# Side chains at the interface of a minibinder and a STAS domain

The target, a STAS domain-containing protein from Nocardioides: MQERPFTSTLDSGVLTVSGSIDEYAVMTLRNQIAAHSADYTGRVVIELSDVDYLPSVAIGVLAKAMSQARRAGGSVELVARRDTLAQRMLTVVALPYRESPDDEEPDPSGAPGAVA

The starting design, a 94-residue minibinder: GFLEKVKKKLEKTLEILKNIKDKEKAIYRIDRIARKVLTDLFKKGDPKFKPIENAGIAFVALLARFFQGEDVTVKQLIKKIKRAIKATEKVMAN

Folding the sequences together gives this model.
């Protein structure tokens, strides 16, 4: 009773992923990132803290999505709490992540032209 | 016991790498094995297993790059999995 089905839910720009990421779940995750980031032109946050393990194919999907968003003007940001295997894996692969999804919208840009 | 099972799974990964015919099928098989090994090691939480965990995570990181078509060779993957096997043997010897 330890195996949990893959689930993903979007709430306020945060895609929360949990359970087991198998080969079908990886394809679903890829499609959801593209859809919820408006084809990588918008922002999406992926909460990975409740995933016990990141398979190599999922790591590849995440890395490609972050790179594609950077090129397209959006952003894909990763969240993983301390003391999770997912966080350790993200650290080793040098994918940037935060420890909390609820990171009050920091100053997203330093150039608000409307004031000038 | 437990580490003998870990070692056997790592050796199976090495065997798959040595006999790759279908890269995509091989990587999914290897990922399934790595998931079992790493989650089992992590659940144990024993600091003595850290070298095995680290070697396994480094292998998965390299596997991700190989699957994405980066300039990573099967020989490099074999080297990484052999390091994980050696780390396991060292812990078993102590």

The site combines a target loop carrying Tyr53 and Pro55 with two helical stretches, one starting at Ser56 and the other presenting Leu85, Arg88, Met89, Val92 and Val93. The binder meets this largely nonpolar surface with its second and third helices. Every structure and binding effect described here is computed, not measured.

Mutations are always in the binder, and target residues are identified as such.

## Around target Tyr53, Ser56 and Val93

What does Arg35Lys do in the second helix?

Result: The modelled interaction gets stronger, and this mutant becomes the best design so far. Lysine keeps arginine's hydrogen bond to target Ser20 and its contact with target Tyr53. It also forms a salt bridge to target Glu3, a plausible source of the gain.

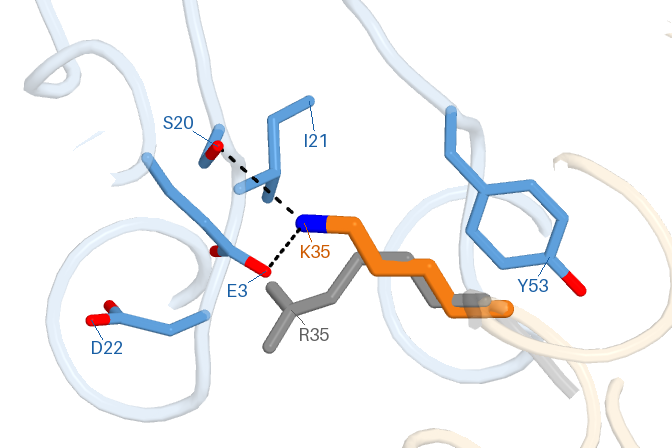
Arg35Lys, with the old side chain in gray, the new one in orange, and target residues including Glu3, Ser20 and Tyr53 in blue. These views use one predicted model apiece and draw its polar contacts as dashes; the text counts only contacts that most of the models share.

How does Ala64Ser fare in the third helix?

Result: Predicted affinity is lower. Both side chains rest against target Ser56 and Ile59. Serine's hydroxyl gains no hydrogen bond to the target, so it may give up water for nothing in return.

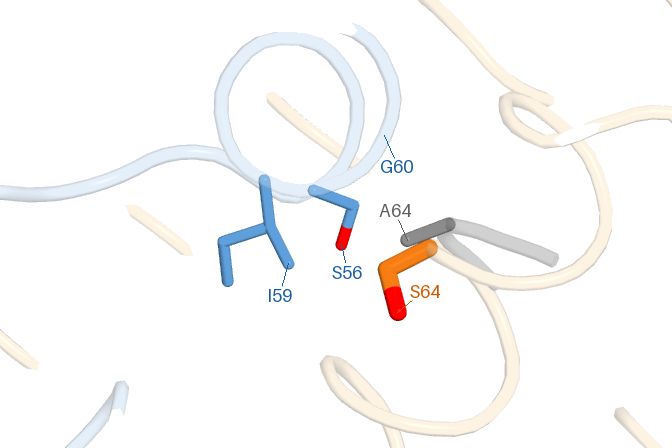
Ala64Ser beside target Ser56, Ile59 and Gly60.

What about Leu63Tyr next door?

Result: The modelled interaction gets much weaker. Tyrosine touches target Ser56 as leucine does, but target Val57 trades its contact with binder Tyr28 for one with binder Ile27. The larger ring may disturb the surrounding fit.

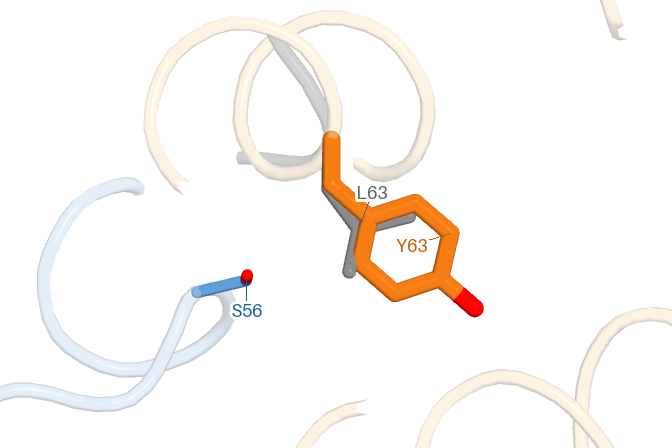
Leu63Tyr next to target Ser56.

Back on the second helix, what follows from Thr39Phe?

Result: Predicted affinity is far lower. Threonine lies against target Tyr53, whereas phenylalanine reaches target Leu85 and the binder shifts. Some new contacts form, but binder Lys35 loses its links to target Glu3 and Ser20, suggesting that making room for the ring is costly.

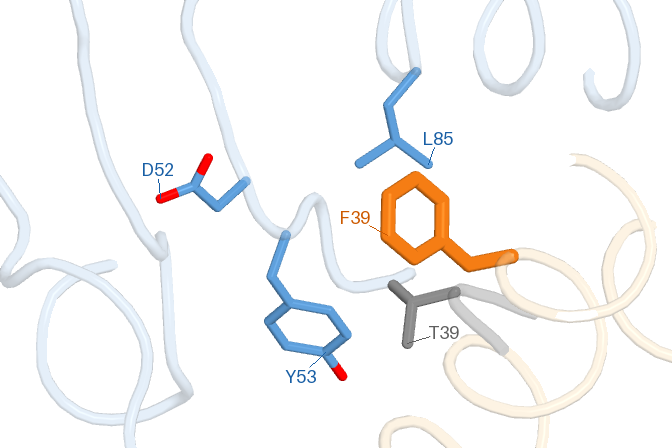
Thr39Phe with target Asp52, Tyr53 and Leu85.

How does the neighboring Leu38Phe compare with the best design so far?

Result: This mutant has a much weaker modelled interaction. Either residue meets target Tyr53, but with phenylalanine present, binder Thr39 no longer does. A rigid ring may crowd a space that leucine can share.

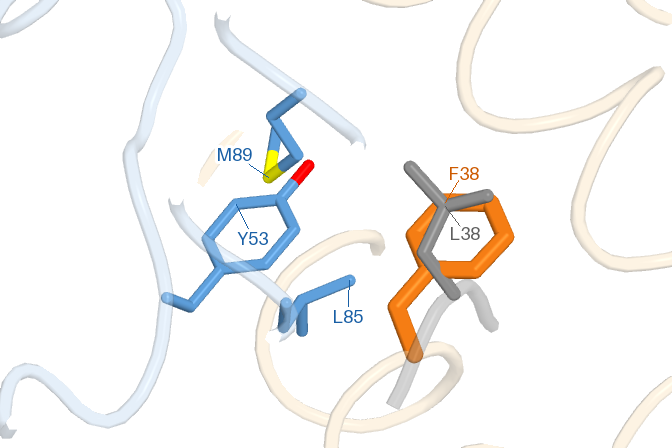
Leu38Phe among target Tyr53, Leu85 and Met89.

What is the effect of Ala61Val on the third helix?

Result: Predicted affinity drops. Alanine and valine both contact target Val93, so the contacts leave the loss unexplained. Valine's poorer fit to helical backbones is one possibility.

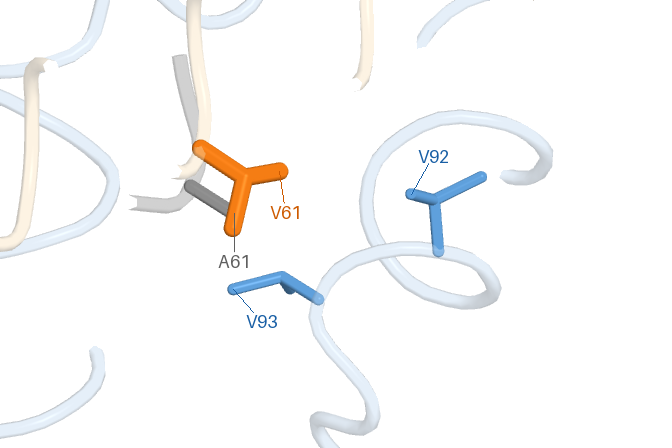
Ala61Val facing target Val92 and Val93.

What happens when Lys35Ile removes a charge from the second helix?

Result: Predicted affinity is higher, and Ile35 is carried forward. The salt bridge to target Glu3 and the hydrogen bond to target Ser20 disappear, while isoleucine covers target Pro55 as well as Tyr53. The binder resettles: its Leu38 and Thr39 leave target Tyr53, and its Arg32 meets that residue, adding a backbone hydrogen bond. Nonpolar contact with this loop, together with the shift, seems to outweigh the lost polar links.

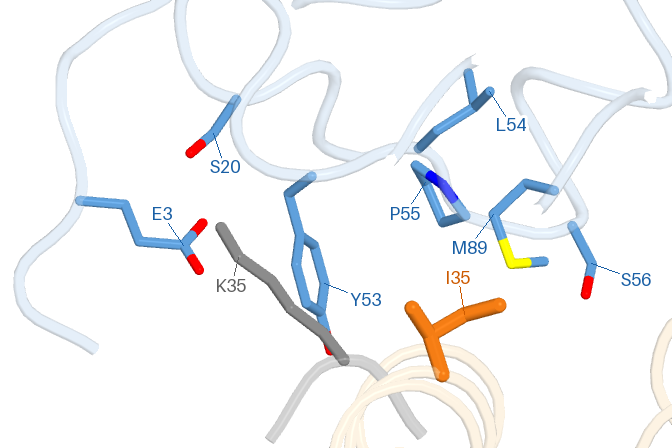
Lys35Ile with target residues including Glu3, Ser20, Tyr53 and Pro55.

## Along the target's helices

Does Ile57Leu, a change of branching on the third helix, matter?

Result: The modelled interaction becomes far weaker. In the shifted arrangement, both isomers touch only target Val92. With leucine, however, binder Phe42 loses that same valine and binder Arg32 leaves target Tyr53. Contacts gained elsewhere apparently do not compensate.

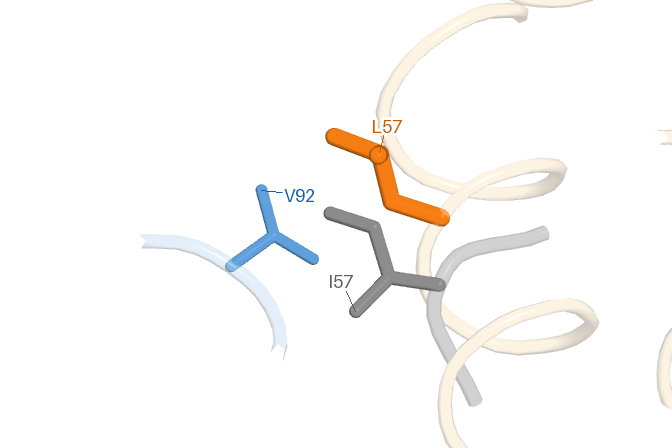
Ile57Leu against target Val92.

What does a ring at position 64 do in Ala64His?

Result: Predicted affinity falls sharply. Histidine keeps target Ile59 but exchanges target Ser56 for Val93, and binder Phe42, Leu63 and Gln68 each lose a contact. Together with the serine mutant, this suggests a tight spot suited to a small nonpolar group.

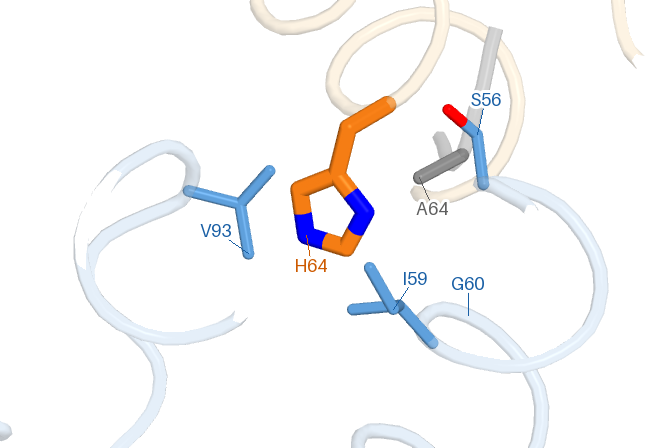
Ala64His amid target Ser56, Ile59, Gly60 and Val93.

How does the second helix respond to Tyr28Asn?

Result: The computed interaction weakens. Tyrosine spans target Glu23 and Val57, while asparagine reaches only the glutamate. Binder Arg32 also loses its backbone hydrogen bond, and binder Ala64 parts from target Ser56, so the cost may lie in these indirect changes.

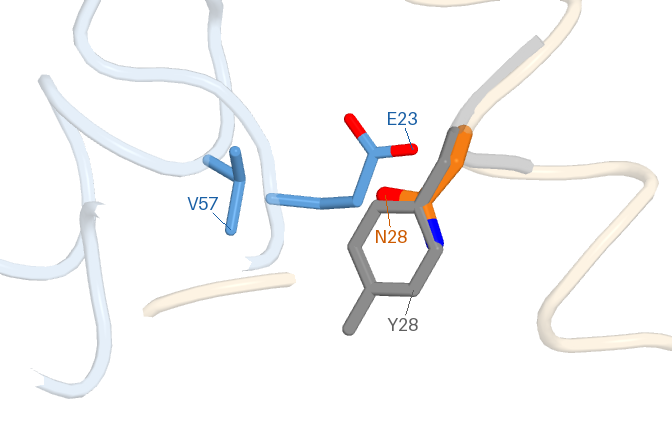
Tyr28Asn near target Glu23 and Val57.

What comes of making position 57 aromatic with Ile57Phe?

Result: Predicted affinity is much lower. The ring adds target Arg88 and Met89 to the existing contact with target Val92, but binder Arg32, Phe42 and Leu63 each give up a contact. One side chain can touch more of the target while apparently prying others away.

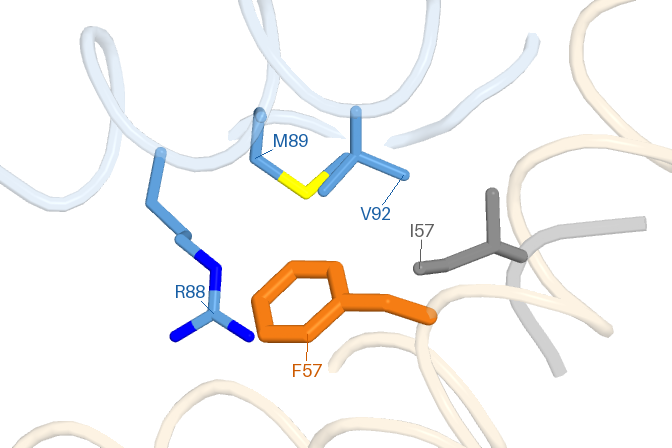
Ile57Phe with target Arg88, Met89 and Val92.

Farther along the third helix, what does Gln68Leu change?

Result: The modelled interaction is weaker. Leucine retains glutamine's contact with target Gly60 and adds target Lys64, which does not explain the decline. A polar side chain may simply suit this edge of the site better.

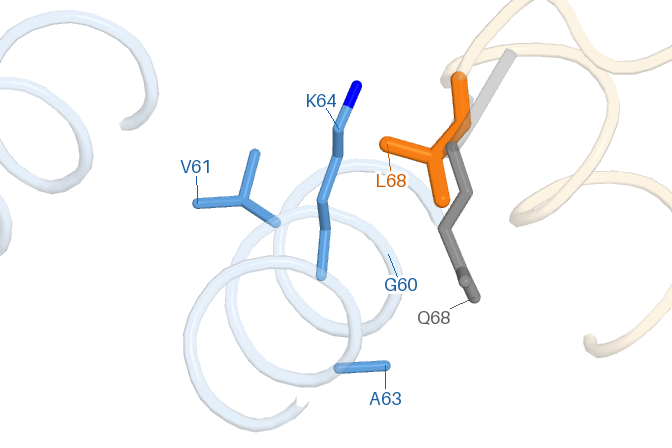
Gln68Leu alongside target Gly60, Val61, Ala63 and Lys64.

What if Ile57Gly removes a side chain altogether?

Result: The modelled interaction strengthens, making this the best design so far. Glycine only grazes target Val92 and Val93, and binder Arg32 loses its backbone hydrogen bond. Yet binder Ile35, Phe42 and Val60 gain contacts with target Met89, Leu85 and Ser56, respectively. Given the leucine and phenylalanine mutants, a likely reading is that bulk here keeps the surrounding residues from settling.

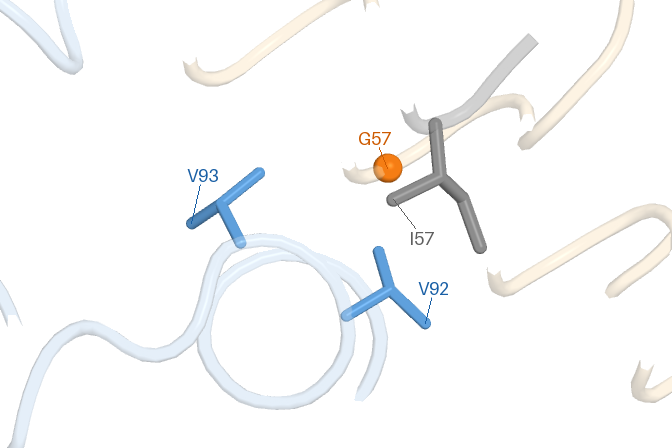
Ile57Gly opposite target Val92 and Val93.

With Gly57 in place, how does Phe67Ser fare on the same helix?

Result: Predicted affinity rises, and Ser67 is kept. Phenylalanine touches target Ser56 and Val57, and serine only the valine. Binder Arg32 regains its backbone hydrogen bond to target Tyr53, while binder Gln68 trades target Lys64 for Val61. The smaller residue may let both helices seat better.

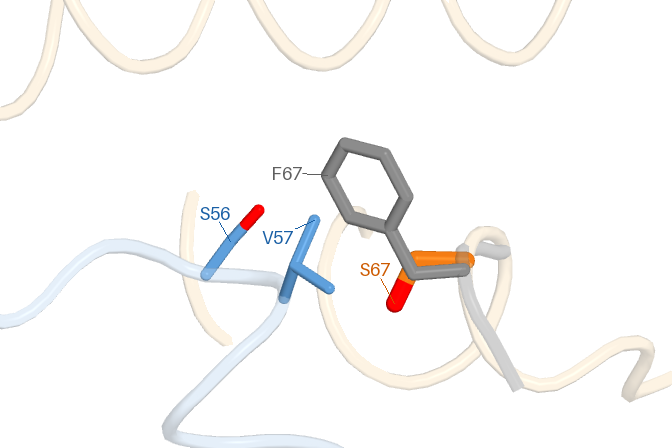
Phe67Ser beside target Ser56 and Val57.

## The Ser56 helix tip and the surrounding surface

What does one extra methylene do in Asp31Glu?

Result: The computed interaction gets weaker. From the second helix, aspartate nestles against target Pro55 and Ser56, hydrogen bonding to that serine and to the backbone of target Ser56 and Val57. Glutamate keeps only the bond to the serine side chain, and binder Arg32 loses its backbone bond too. Exposed backbone NH groups at the start of a helix welcome a carboxylate, and aspartate seems to have the length to meet them.

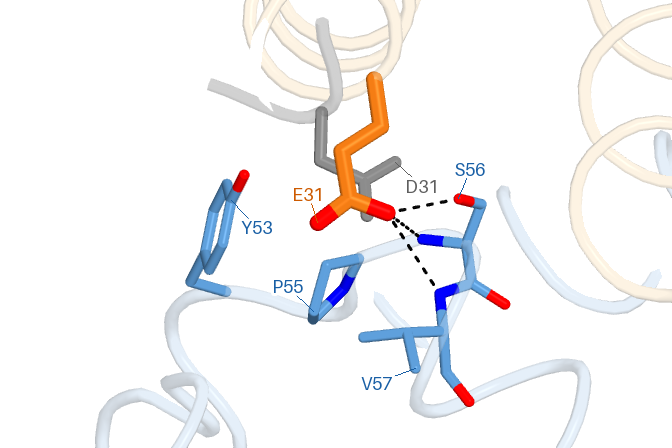
Asp31Glu with target Tyr53, Pro55, Ser56 and Val57.

How does an acid at position 28 fare in Tyr28Glu?

Result: Predicted affinity is about the same, and Tyr28 stays. Glutamate gives up tyrosine's contacts with target Glu23 and Val57 and finds no lasting replacement. The ring therefore looks dispensable here, although asparagine does worse than tyrosine in an earlier design.

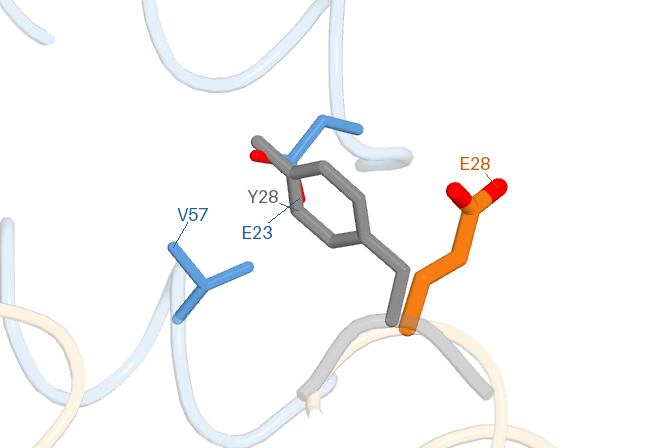
Tyr28Glu near target Glu23 and Val57.

What does Glu24Pro do earlier in the second helix?

Result: The modelled interaction is essentially unchanged, so Glu24 remains. Neither residue holds a contact with the target. Proline often disrupts helices, but may be tolerated toward the start of this one.

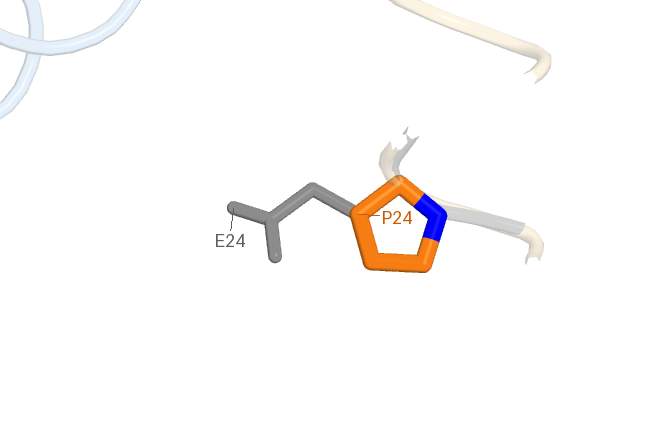
Glu24Pro, with no target residue close enough to draw.

Returning to the third helix, what about Ala61Phe?

Result: Predicted affinity holds roughly level, and Ala61 is retained. Phenylalanine keeps target Val93 and also reaches target Ile59, with no evident benefit. Size alone thus seems unlikely to explain the valine result, though the surrounding design differs.

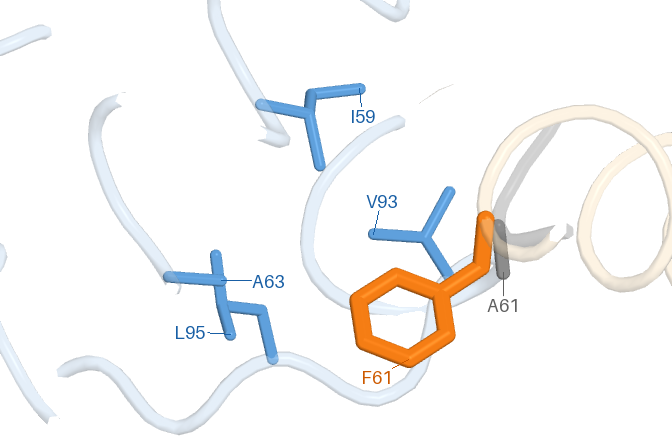
Ala61Phe among target Ile59, Ala63, Val93 and Leu95.

Does Lys36Asn on the second helix make a difference?

Result: The computed interaction stays much the same, and the mutation is not kept. Lysine has no stable target contact and asparagine only brushes target Tyr53, consistent with a peripheral position.

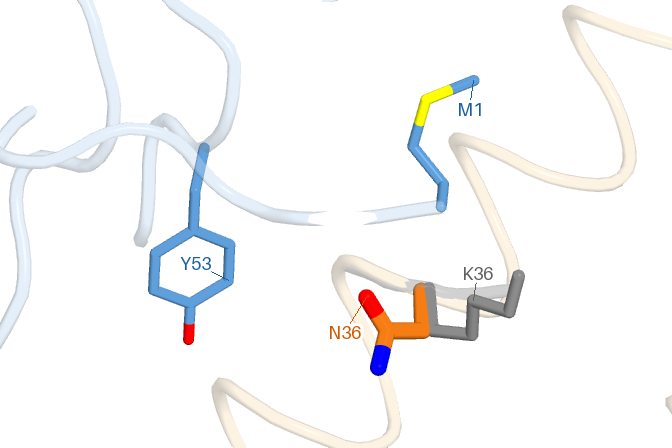
Lys36Asn with target Met1 and Tyr53.

## The whole interface

The best design overall is Arg35Ile + Ile57Gly + Phe67Ser. Its predicted affinity is far higher than the starting design's, and its interface is modelled with confidence.

Its sequence: GFLEKVKKKLEKTLEILKNIKDKEKAIYRIDRIAIKVLTDLFKKGDPKFKPIENAGGAFVALLARFSQGEDVTVKQLIKKIKRAIKATEKVMAN

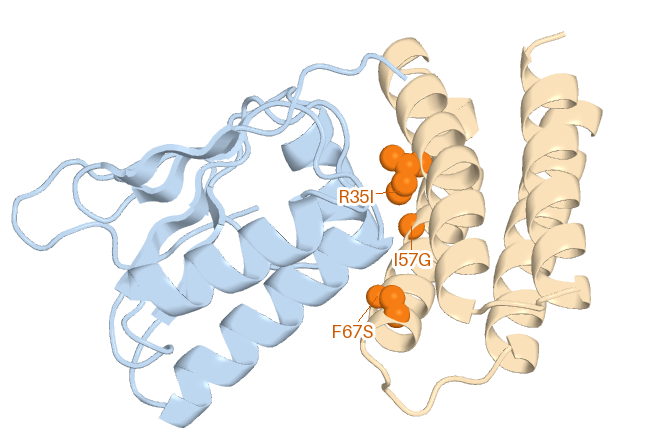
The final complex, with the target in pale blue, the binder in pale orange, and side chains that differ from the start as orange spheres.

On the binder's second helix, the predictions favor a short carboxylate, Asp31, capping the target helix at Ser56 and Val57, and a nonpolar Ile35 against target Tyr53, Pro55 and Met89. Binder Leu38 and Thr39 meet target Met89 and Leu85, respectively. Binder Phe42 spreads across target Leu85, Arg88, Met89 and Val92, although no mutant tests its contribution.

On the third helix, they favor small residues: glycine at 57, alanine at 64 and serine at 67, supported by Leu63 and a polar Gln68. Binder positions 24 and 36 appear indifferent to the changes tried, while 28 and 61 give mixed results.

The predictions argue against rings at binder positions 38, 39, 57, 63 and 64, leucine at 57, and a longer acid at 31. In these models, the target prefers a binder that caps its helix precisely, covers its nonpolar patches and keeps the third helix slim enough for neighboring side chains to settle.